Mutating an antibody against Imm1

We begin with an antibody Fv modelled against the immunity protein Imm1 from Actinoplanes.

Target: MSSWHFAHESGPVTGEGAVTHLRERVAAGELETWLRHDDGRMLGVVTNGNRAMVMAMDEFGDPSRHAVDPDANGEESGYRLSNGQVDRYDNRDTIPLGTALDVVRELIDHGRWPAEVAWQDDRN

Starting design: VH: QVQLQQSGAELARPGASVKLSCKASGYDFEYQAFNWVKQRTGQGLEWIGEIIPLFGVAYYNEKFKGKATLTADKSSSTAYMQLSSLTSEDSAVYFCTRRDLALTPKKPRTYYWGQGTLVTVSA VL: QAVVTQESALTTSPGETVTLTCRSSTGAVTNSHYANWVQEKPDHLFTGLIGGTNNRTPGVPARFSGSLIGDKAALTITGAQTEDEAIYFCALRHKSNLVFGGGTKLTVL

This is the structural model for those sequences.
Amino acid sequence: MSSWHFAHESGPVTGEGAVTHLRERVAAGELETWLRHDDGRMLGVVTNGNRAMVMAMDEFGDPSRHAVDPDANGEESGYRLSNGQVDRYDNRDTIPLGTALDVVRELIDHGRWPAEVAWQDDRN
Amino acid sequence: QVQLQQSGAELARPGASVKLSCKASGYDFEYQAFNWVKQRTGQGLEWIGEIIPLFGVAYYNEKFKGKATLTADKSSSTAYMQLSSLTSEDSAVYFCTRRDLALTPKKPRTYYWGQGTLVTVSA
Amino acid sequence: QAVVTQESALTTSPGETVTLTCRSSTGAVTNSHYANWVQEKPDHLFTGLIGGTNNRTPGVPARFSGSLIGDKAALTITGAQTEDEAIYFCALRHKSNLVFGGGTKLTVL
């Protein structure tokens, strides 16, 4: 069983529980969400309500990969971080919010990146 | 601009403990990672550990497990390092550094350094 | 135990290009080591220069650049200036550890 935790929660979550919590956070205007695994890995999700930047991190928060949408064009703004900064990302570096929730569910329930979701190696 | 302000110099005896502080300005304290680094005269730099206040989790260089304890207090926006069972080997300047958690995967993780805190352990 | 090795000292002149290197005892330095470069000036004044191999910290002069060259991380100063006289440390992530090199004393004559 996965041992992923939200930052301000005391217990582990299931994939469905995490998706529900993420939807509630977005509805409340909390657009930057982080989860941590007991082994030190982290998952960051920053959304504008339409798309999300989904970042997987190695232990110690070093970048590992992020989800991409290789055929998407254009860019969107509105990715508000907890420090008040509003980021703009190319749509190729984000995925639809619904797809981001599927990535979160799969990672939590099965410990793997979904095969149908492309990613970019952020180690450069 | 987030600034790091470290506590003042410490003079301690062998066997004592000291607690160093690193105050960060700004309400986003939780969304940063704080590292501690030791510099002894003529010995270069050693990484002690990292704490991420958002999760309240610290990671340590194995060499410093049992010597250093990292904590964070979000209400005061302050990271702490306690050094225990002091010996002359602990005499050094100690730096805190910070980095943001990833804002984007394409931005660099840059480290901002505090001014350092001198710890002197003498019999 | 990983050991990170740097040149102990280098001398250059104003206007010259100089390259400092950073080697790991465990093998080739890659982007997964997230090479970091830090400048130390007198009285323990540390300034972060480069993170993640090649990413310049905002406000750091453009003459500083980071790269991988062969099996090593490198810091290149293109058009060195007298104020660049300092000690330069690299740090490499080795999975669960962060390891500093011994530092390179750069003299600018």

Numbering runs sequentially along each chain. All structures and effects come from computer prediction, and none has been confirmed by experiment.

Heavy-chain Y31, L54, F55 and L101 gather around W34 on the target's sheet. Next door, the target loop carrying F60 and D62 meets both chains, while light-chain N31 and Y34 reach the target's tail at R123. This design is our first reference, and only a mutant that improves on the reference replaces it.

1. Take heavy-chain F55Y/light-chain S32P: the predicted consequence for complex formation is a large loss. Heavy-chain F55 lies against target A7, W34, L35, R36 and M42, while light-chain S32 only grazes target R123. The mutant cannot be placed reliably, so contacts don't tell us which mutation matters.

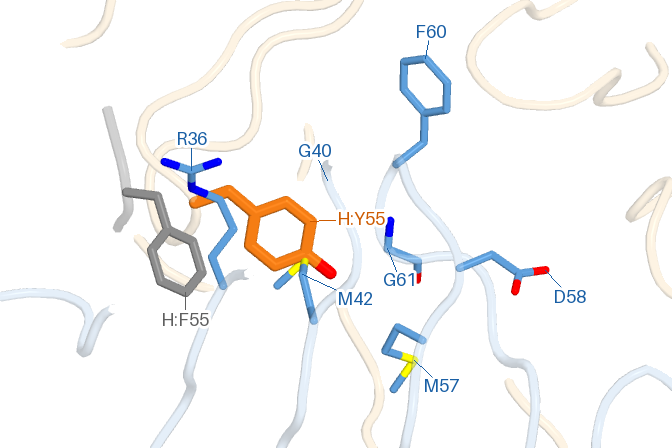
Heavy-chain F55Y, overlaid on the earlier pose near target R36 and M42, with the old side chain gray, the new one orange and target residues blue. These views use one predicted model apiece and draw its polar contacts as dashes; the text goes by what most predictions agree on, which may be fewer bonds.

2. Owing to light-chain R93E, the modelled complex weakens sharply. The arginine rests on target F60 and forms a salt bridge with D62. Glutamate puts a negative charge beside that aspartate, so repulsion is the likely cause, and heavy-chain F55 loses part of its footing too.

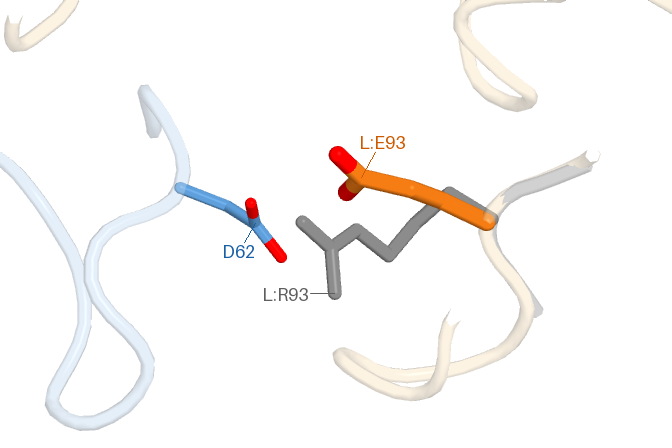
Light-chain R93E beside target D62, with the old binder overlaid on the new pose.

3. Our model estimates that heavy-chain Y27N leaves binding about the same. The tyrosine only brushes target S82 and N83, and asparagine makes no lasting contact. The ring apparently contributes little.

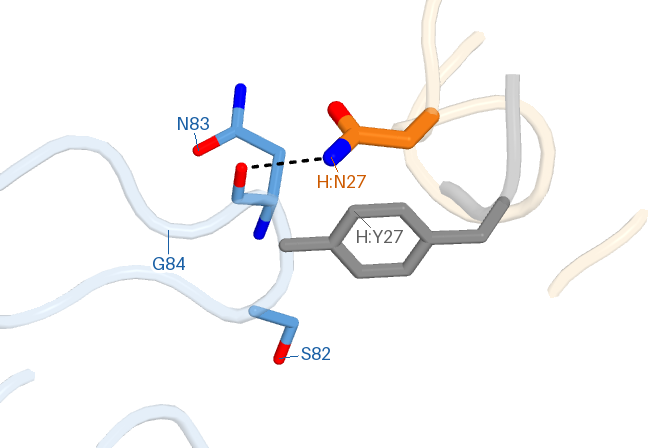
Heavy-chain Y27N near target S82, N83 and G84.

4. By the model's reckoning, heavy-chain Y31K/K106R binds more strongly, and it becomes the reference. Lysine 31 gives up the tyrosine's hydrogen bond to target S82, keeps contact with E32 and W34, and adds a salt bridge to E32. Position 106 goes from grazing target D93 to no stable contact. The new charge pair is a plausible explanation, though the mutations aren't separated.

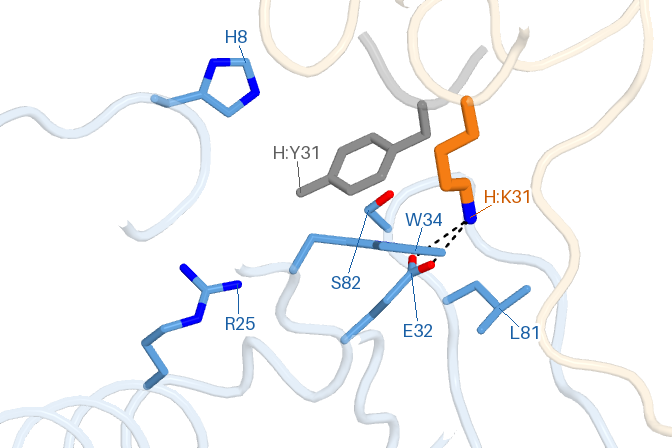
Heavy-chain Y31K with target E32, W34 and S82.

5. If you make heavy-chain T104G, predicted binding goes up, and we carry it forward. Both residues merely skim target M55 and Y89. Elsewhere, heavy-chain L103 loses a backbone hydrogen bond to target Y89, while heavy-chain R99 gains one to the backbone of target G61. Perhaps the branched threonine restricts how the loop settles.

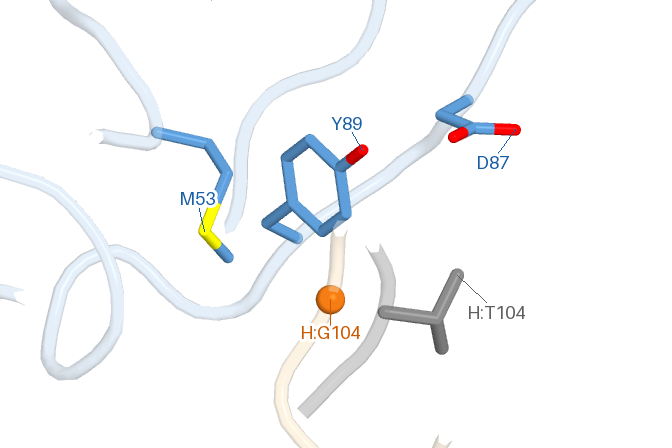
Heavy-chain T104G near target M53, D87 and Y89.

6. With heavy-chain L103P, predicted binding holds steady. Leucine covers target W34, G44, V46 and M55, and proline keeps all but M55. Its nonpolar ring seems an adequate substitute on this hydrophobic patch, but the reference keeps leucine.

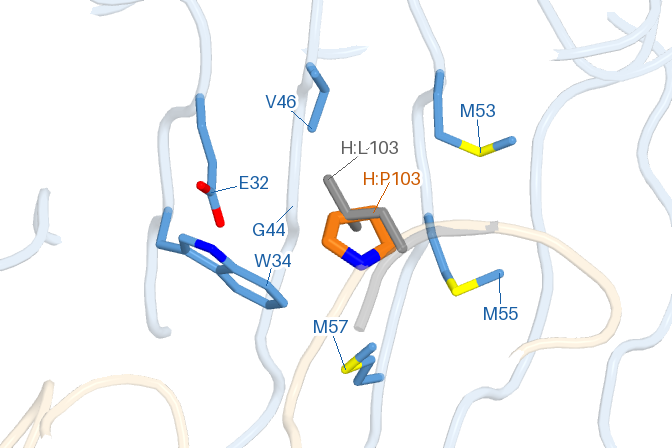
Heavy-chain L103P with target W34, G44, V46 and M55.

7. For light-chain G52A/R93K, the predicted consequence is a gain, giving us a new reference. Alanine turns a glancing contact with target N124 into packing. Lysine keeps the arginine's contacts with target F60 and D62 and adds a salt bridge to D58, which suits this acidic loop. Either mutation, or both, could be responsible.

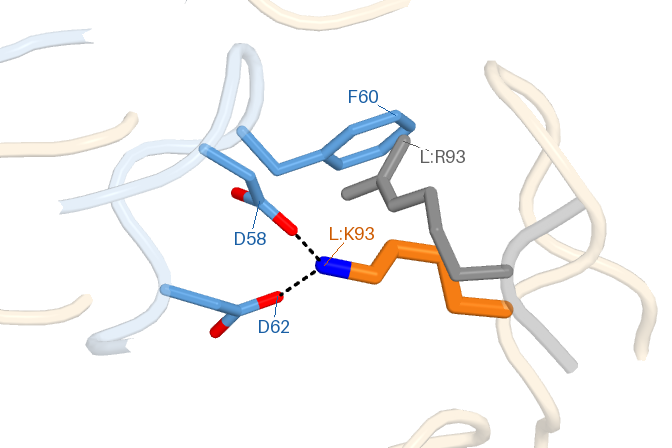
Light-chain R93K with target D58, F60 and D62.

8. With light-chain N31G/N55D, the modelled complex stays much as before. Glycine gives up most of the asparagine's packing against target R123 and N124, while aspartate 55 turns a faint contact with N124 into a hydrogen bond. The effects may cancel, or both may be small.

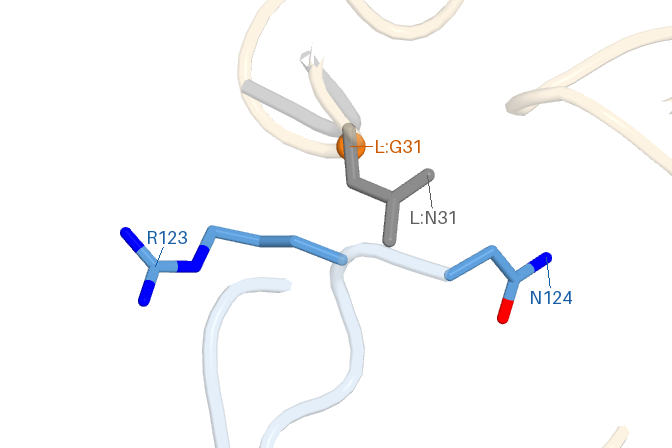
Light-chain N31G beside target R123 and N124.

9. Our model estimates that heavy-chain A33V/F55L diminishes binding. Position 33 stays at the fringe of target F60. Leucine 55 keeps target R36 and M42 but loses A7, W34 and L35. It probably cannot cover the surface that a flat aromatic ring spans, although the valine may contribute to the loss.

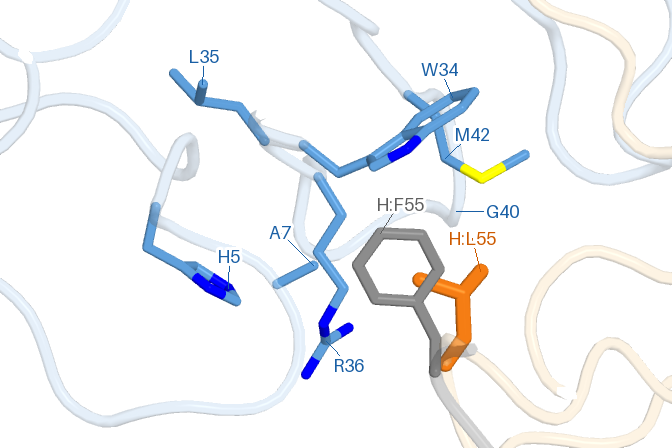
Heavy-chain F55L with target A7, W34, L35, R36 and M42.

10. By the model's reckoning, light-chain S96E binds about as well as the reference. Serine's hydrogen bond to target E59 gives way to packing, with like charges close together. The contacts don't explain why this is tolerated.

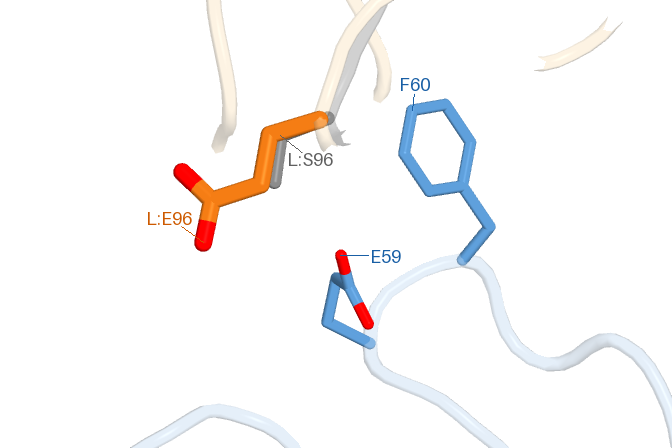
Light-chain S96E beside target E59 and F60.

11. If you make heavy-chain L103T, predicted binding goes far down. Threonine keeps target W34 but loses G44, V46 and M55. Compare proline, which keeps G44 and V46 and is tolerated: this patch seems to need nonpolar cover that a short, hydroxyl-bearing side chain cannot give.

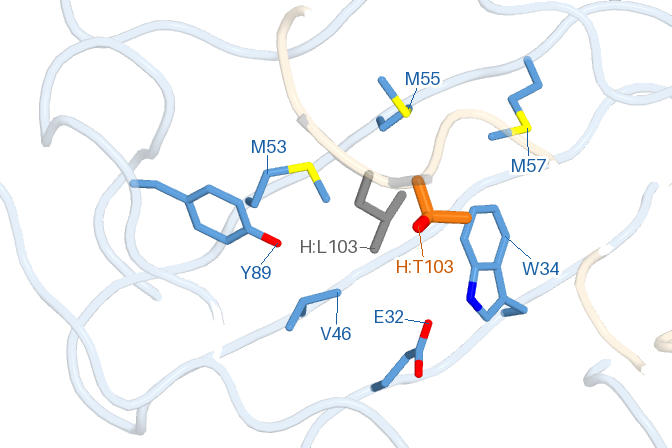
Heavy-chain L103T with target W34, V46 and M55.

12. With heavy-chain Y59D/light-chain Y34V, predicted binding deteriorates. Heavy-chain Y59 hydrogen-bonds to target R36 and leans on E59, and aspartate does neither. Light-chain valine keeps target D62 but loses R123 and the hydrogen bond to the P63 backbone. Both replacements probably lack a tyrosine's reach, and we cannot divide the cost between them.

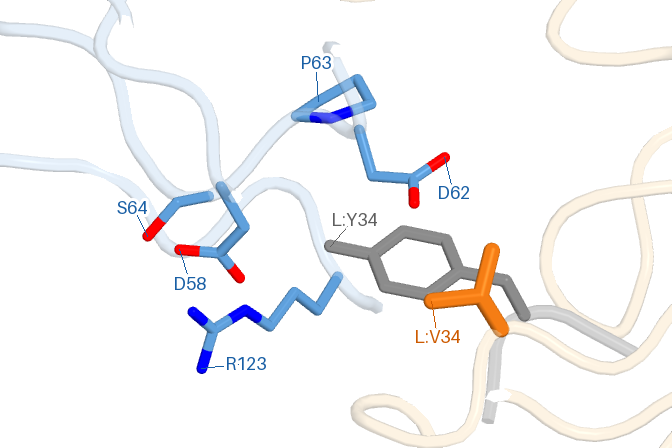
Light-chain Y34V with target D62, P63 and R123.

13. For heavy-chain G104D, the prediction is no real difference. Aspartate settles against target Y89, which glycine only skims, while heavy-chain K107 loses its salt bridge to target D87. So there is room for a side chain, and the earlier gain may owe more to removing threonine than to glycine itself.

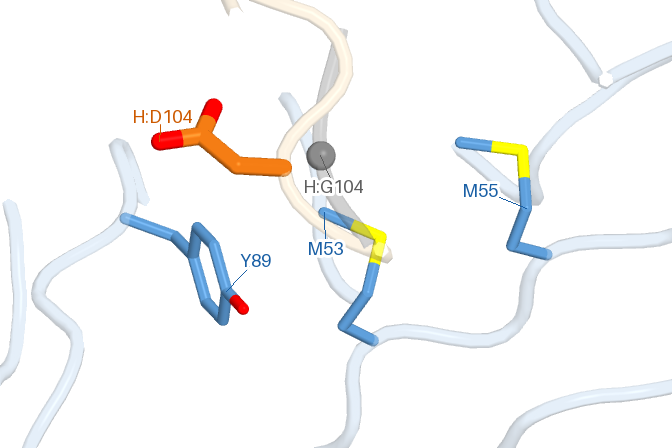
Heavy-chain G104D near target M53, M55 and Y89.

14. With light-chain A52V, the modelled complex is about as strong as before. Valine extends alanine's contact with target N124 to P63 and R123, while heavy-chain R99 loses its hydrogen bond to target G61. Touching more of the target brings no net benefit here.

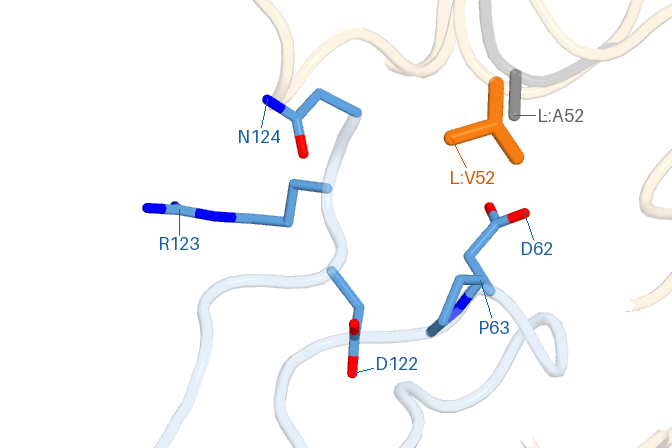
Light-chain A52V with target P63, R123 and N124.

15. Our model estimates that heavy-chain D28R/light-chain L98G greatly diminishes binding. The aspartate nestles against target N83 and hydrogen-bonds to it, whereas arginine only brushes N83 and Q85. Light-chain position 98 loses its slight contact with target F60. This mutant alone cannot apportion the loss.

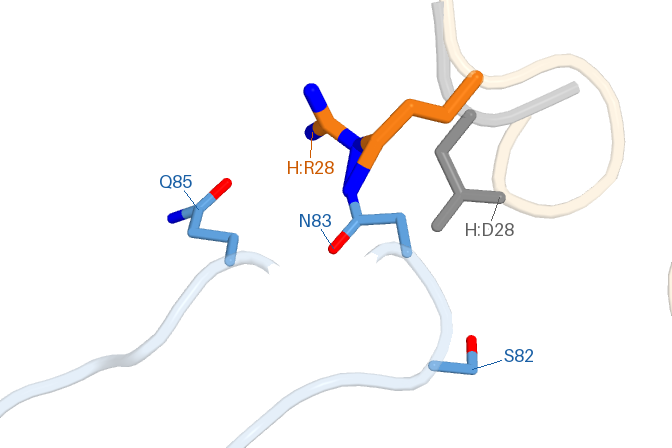
Heavy-chain D28R near target S82, N83 and Q85.

16. By the model's reckoning, heavy-chain F55Y/L101V is a far weaker binder than the reference. Tyrosine leaves target A7, W34 and L35 and shifts toward D58, E59 and G61. Valine loses leucine's packing against target W34 and M57. The added hydroxyl may suit the original site poorly: both F55Y mutants fare badly, though each carries a second mutation.

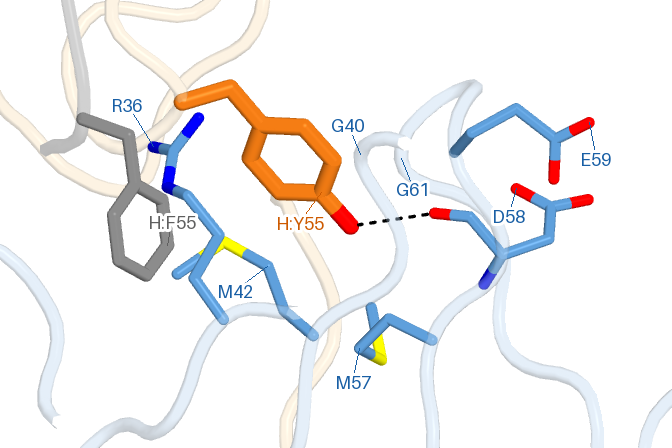
Heavy-chain F55Y with target R36, M42, D58, E59 and G61.

17. If you make heavy-chain D28R alone, predicted binding goes down. The hydrogen bond to target N83 disappears again, as does heavy-chain K31's contact with target W34. A long, positive side chain seems ill suited to this spot. The drop is smaller than in mutant 15, suggesting that light-chain L98G adds a cost there, perhaps by loosening the antibody's own packing.

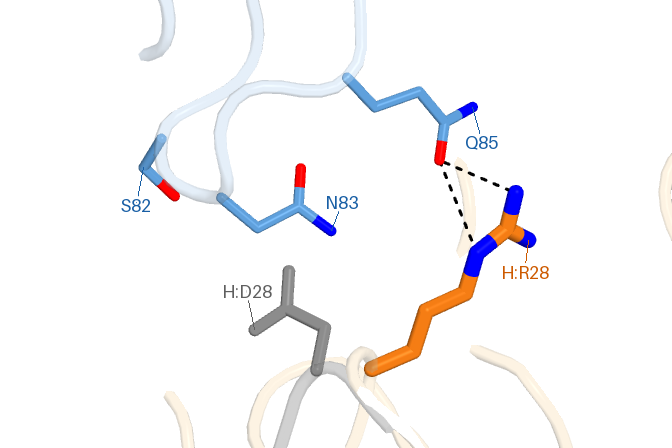
Heavy-chain D28R as a single mutation, near target S82, N83 and Q85.

Our best design is therefore mutant 7, carrying heavy-chain Y31K/T104G/K106R and light-chain G52A/R93K. It is predicted to bind far better than the starting design, with a confidently modelled interface.

Final design: VH: QVQLQQSGAELARPGASVKLSCKASGYDFEKQAFNWVKQRTGQGLEWIGEIIPLFGVAYYNEKFKGKATLTADKSSSTAYMQLSSLTSEDSAVYFCTRRDLALGPRKPRTYYWGQGTLVTVSA VL: QAVVTQESALTTSPGETVTLTCRSSTGAVTNSHYANWVQEKPDHLFTGLIGATNNRTPGVPARFSGSLIGDKAALTITGAQTEDEAIYFCALKHKSNLVFGGGTKLTVL

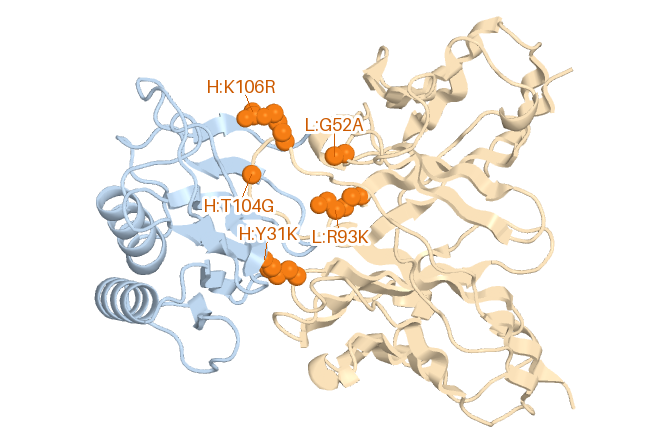
The whole final complex, with the target pale blue, the binder pale orange and side chains that differ from the start as orange spheres.

So what does this target want? The predictions favor nonpolar cover on the sheet around target W34: phenylalanine at heavy-chain 55, leucine at heavy-chain 101, and leucine or proline at heavy-chain 103. They favor positive charge at light-chain 93, facing target D58 and D62, and probably lysine at heavy-chain 31, facing target E32. They favor aspartate at heavy-chain 28 for target N83, and glycine or aspartate over threonine at heavy-chain 104. On evidence from a paired mutation, they also favor keeping the tyrosines at heavy-chain 59 and light-chain 34.

Heavy-chain 27 and light-chain 96 look more forgiving, and light-chain 52 takes alanine or valine. The predictions argue most clearly against glutamate at light-chain 93, threonine at heavy-chain 103 and arginine at heavy-chain 28, and more tentatively against replacing heavy-chain F55, even with tyrosine.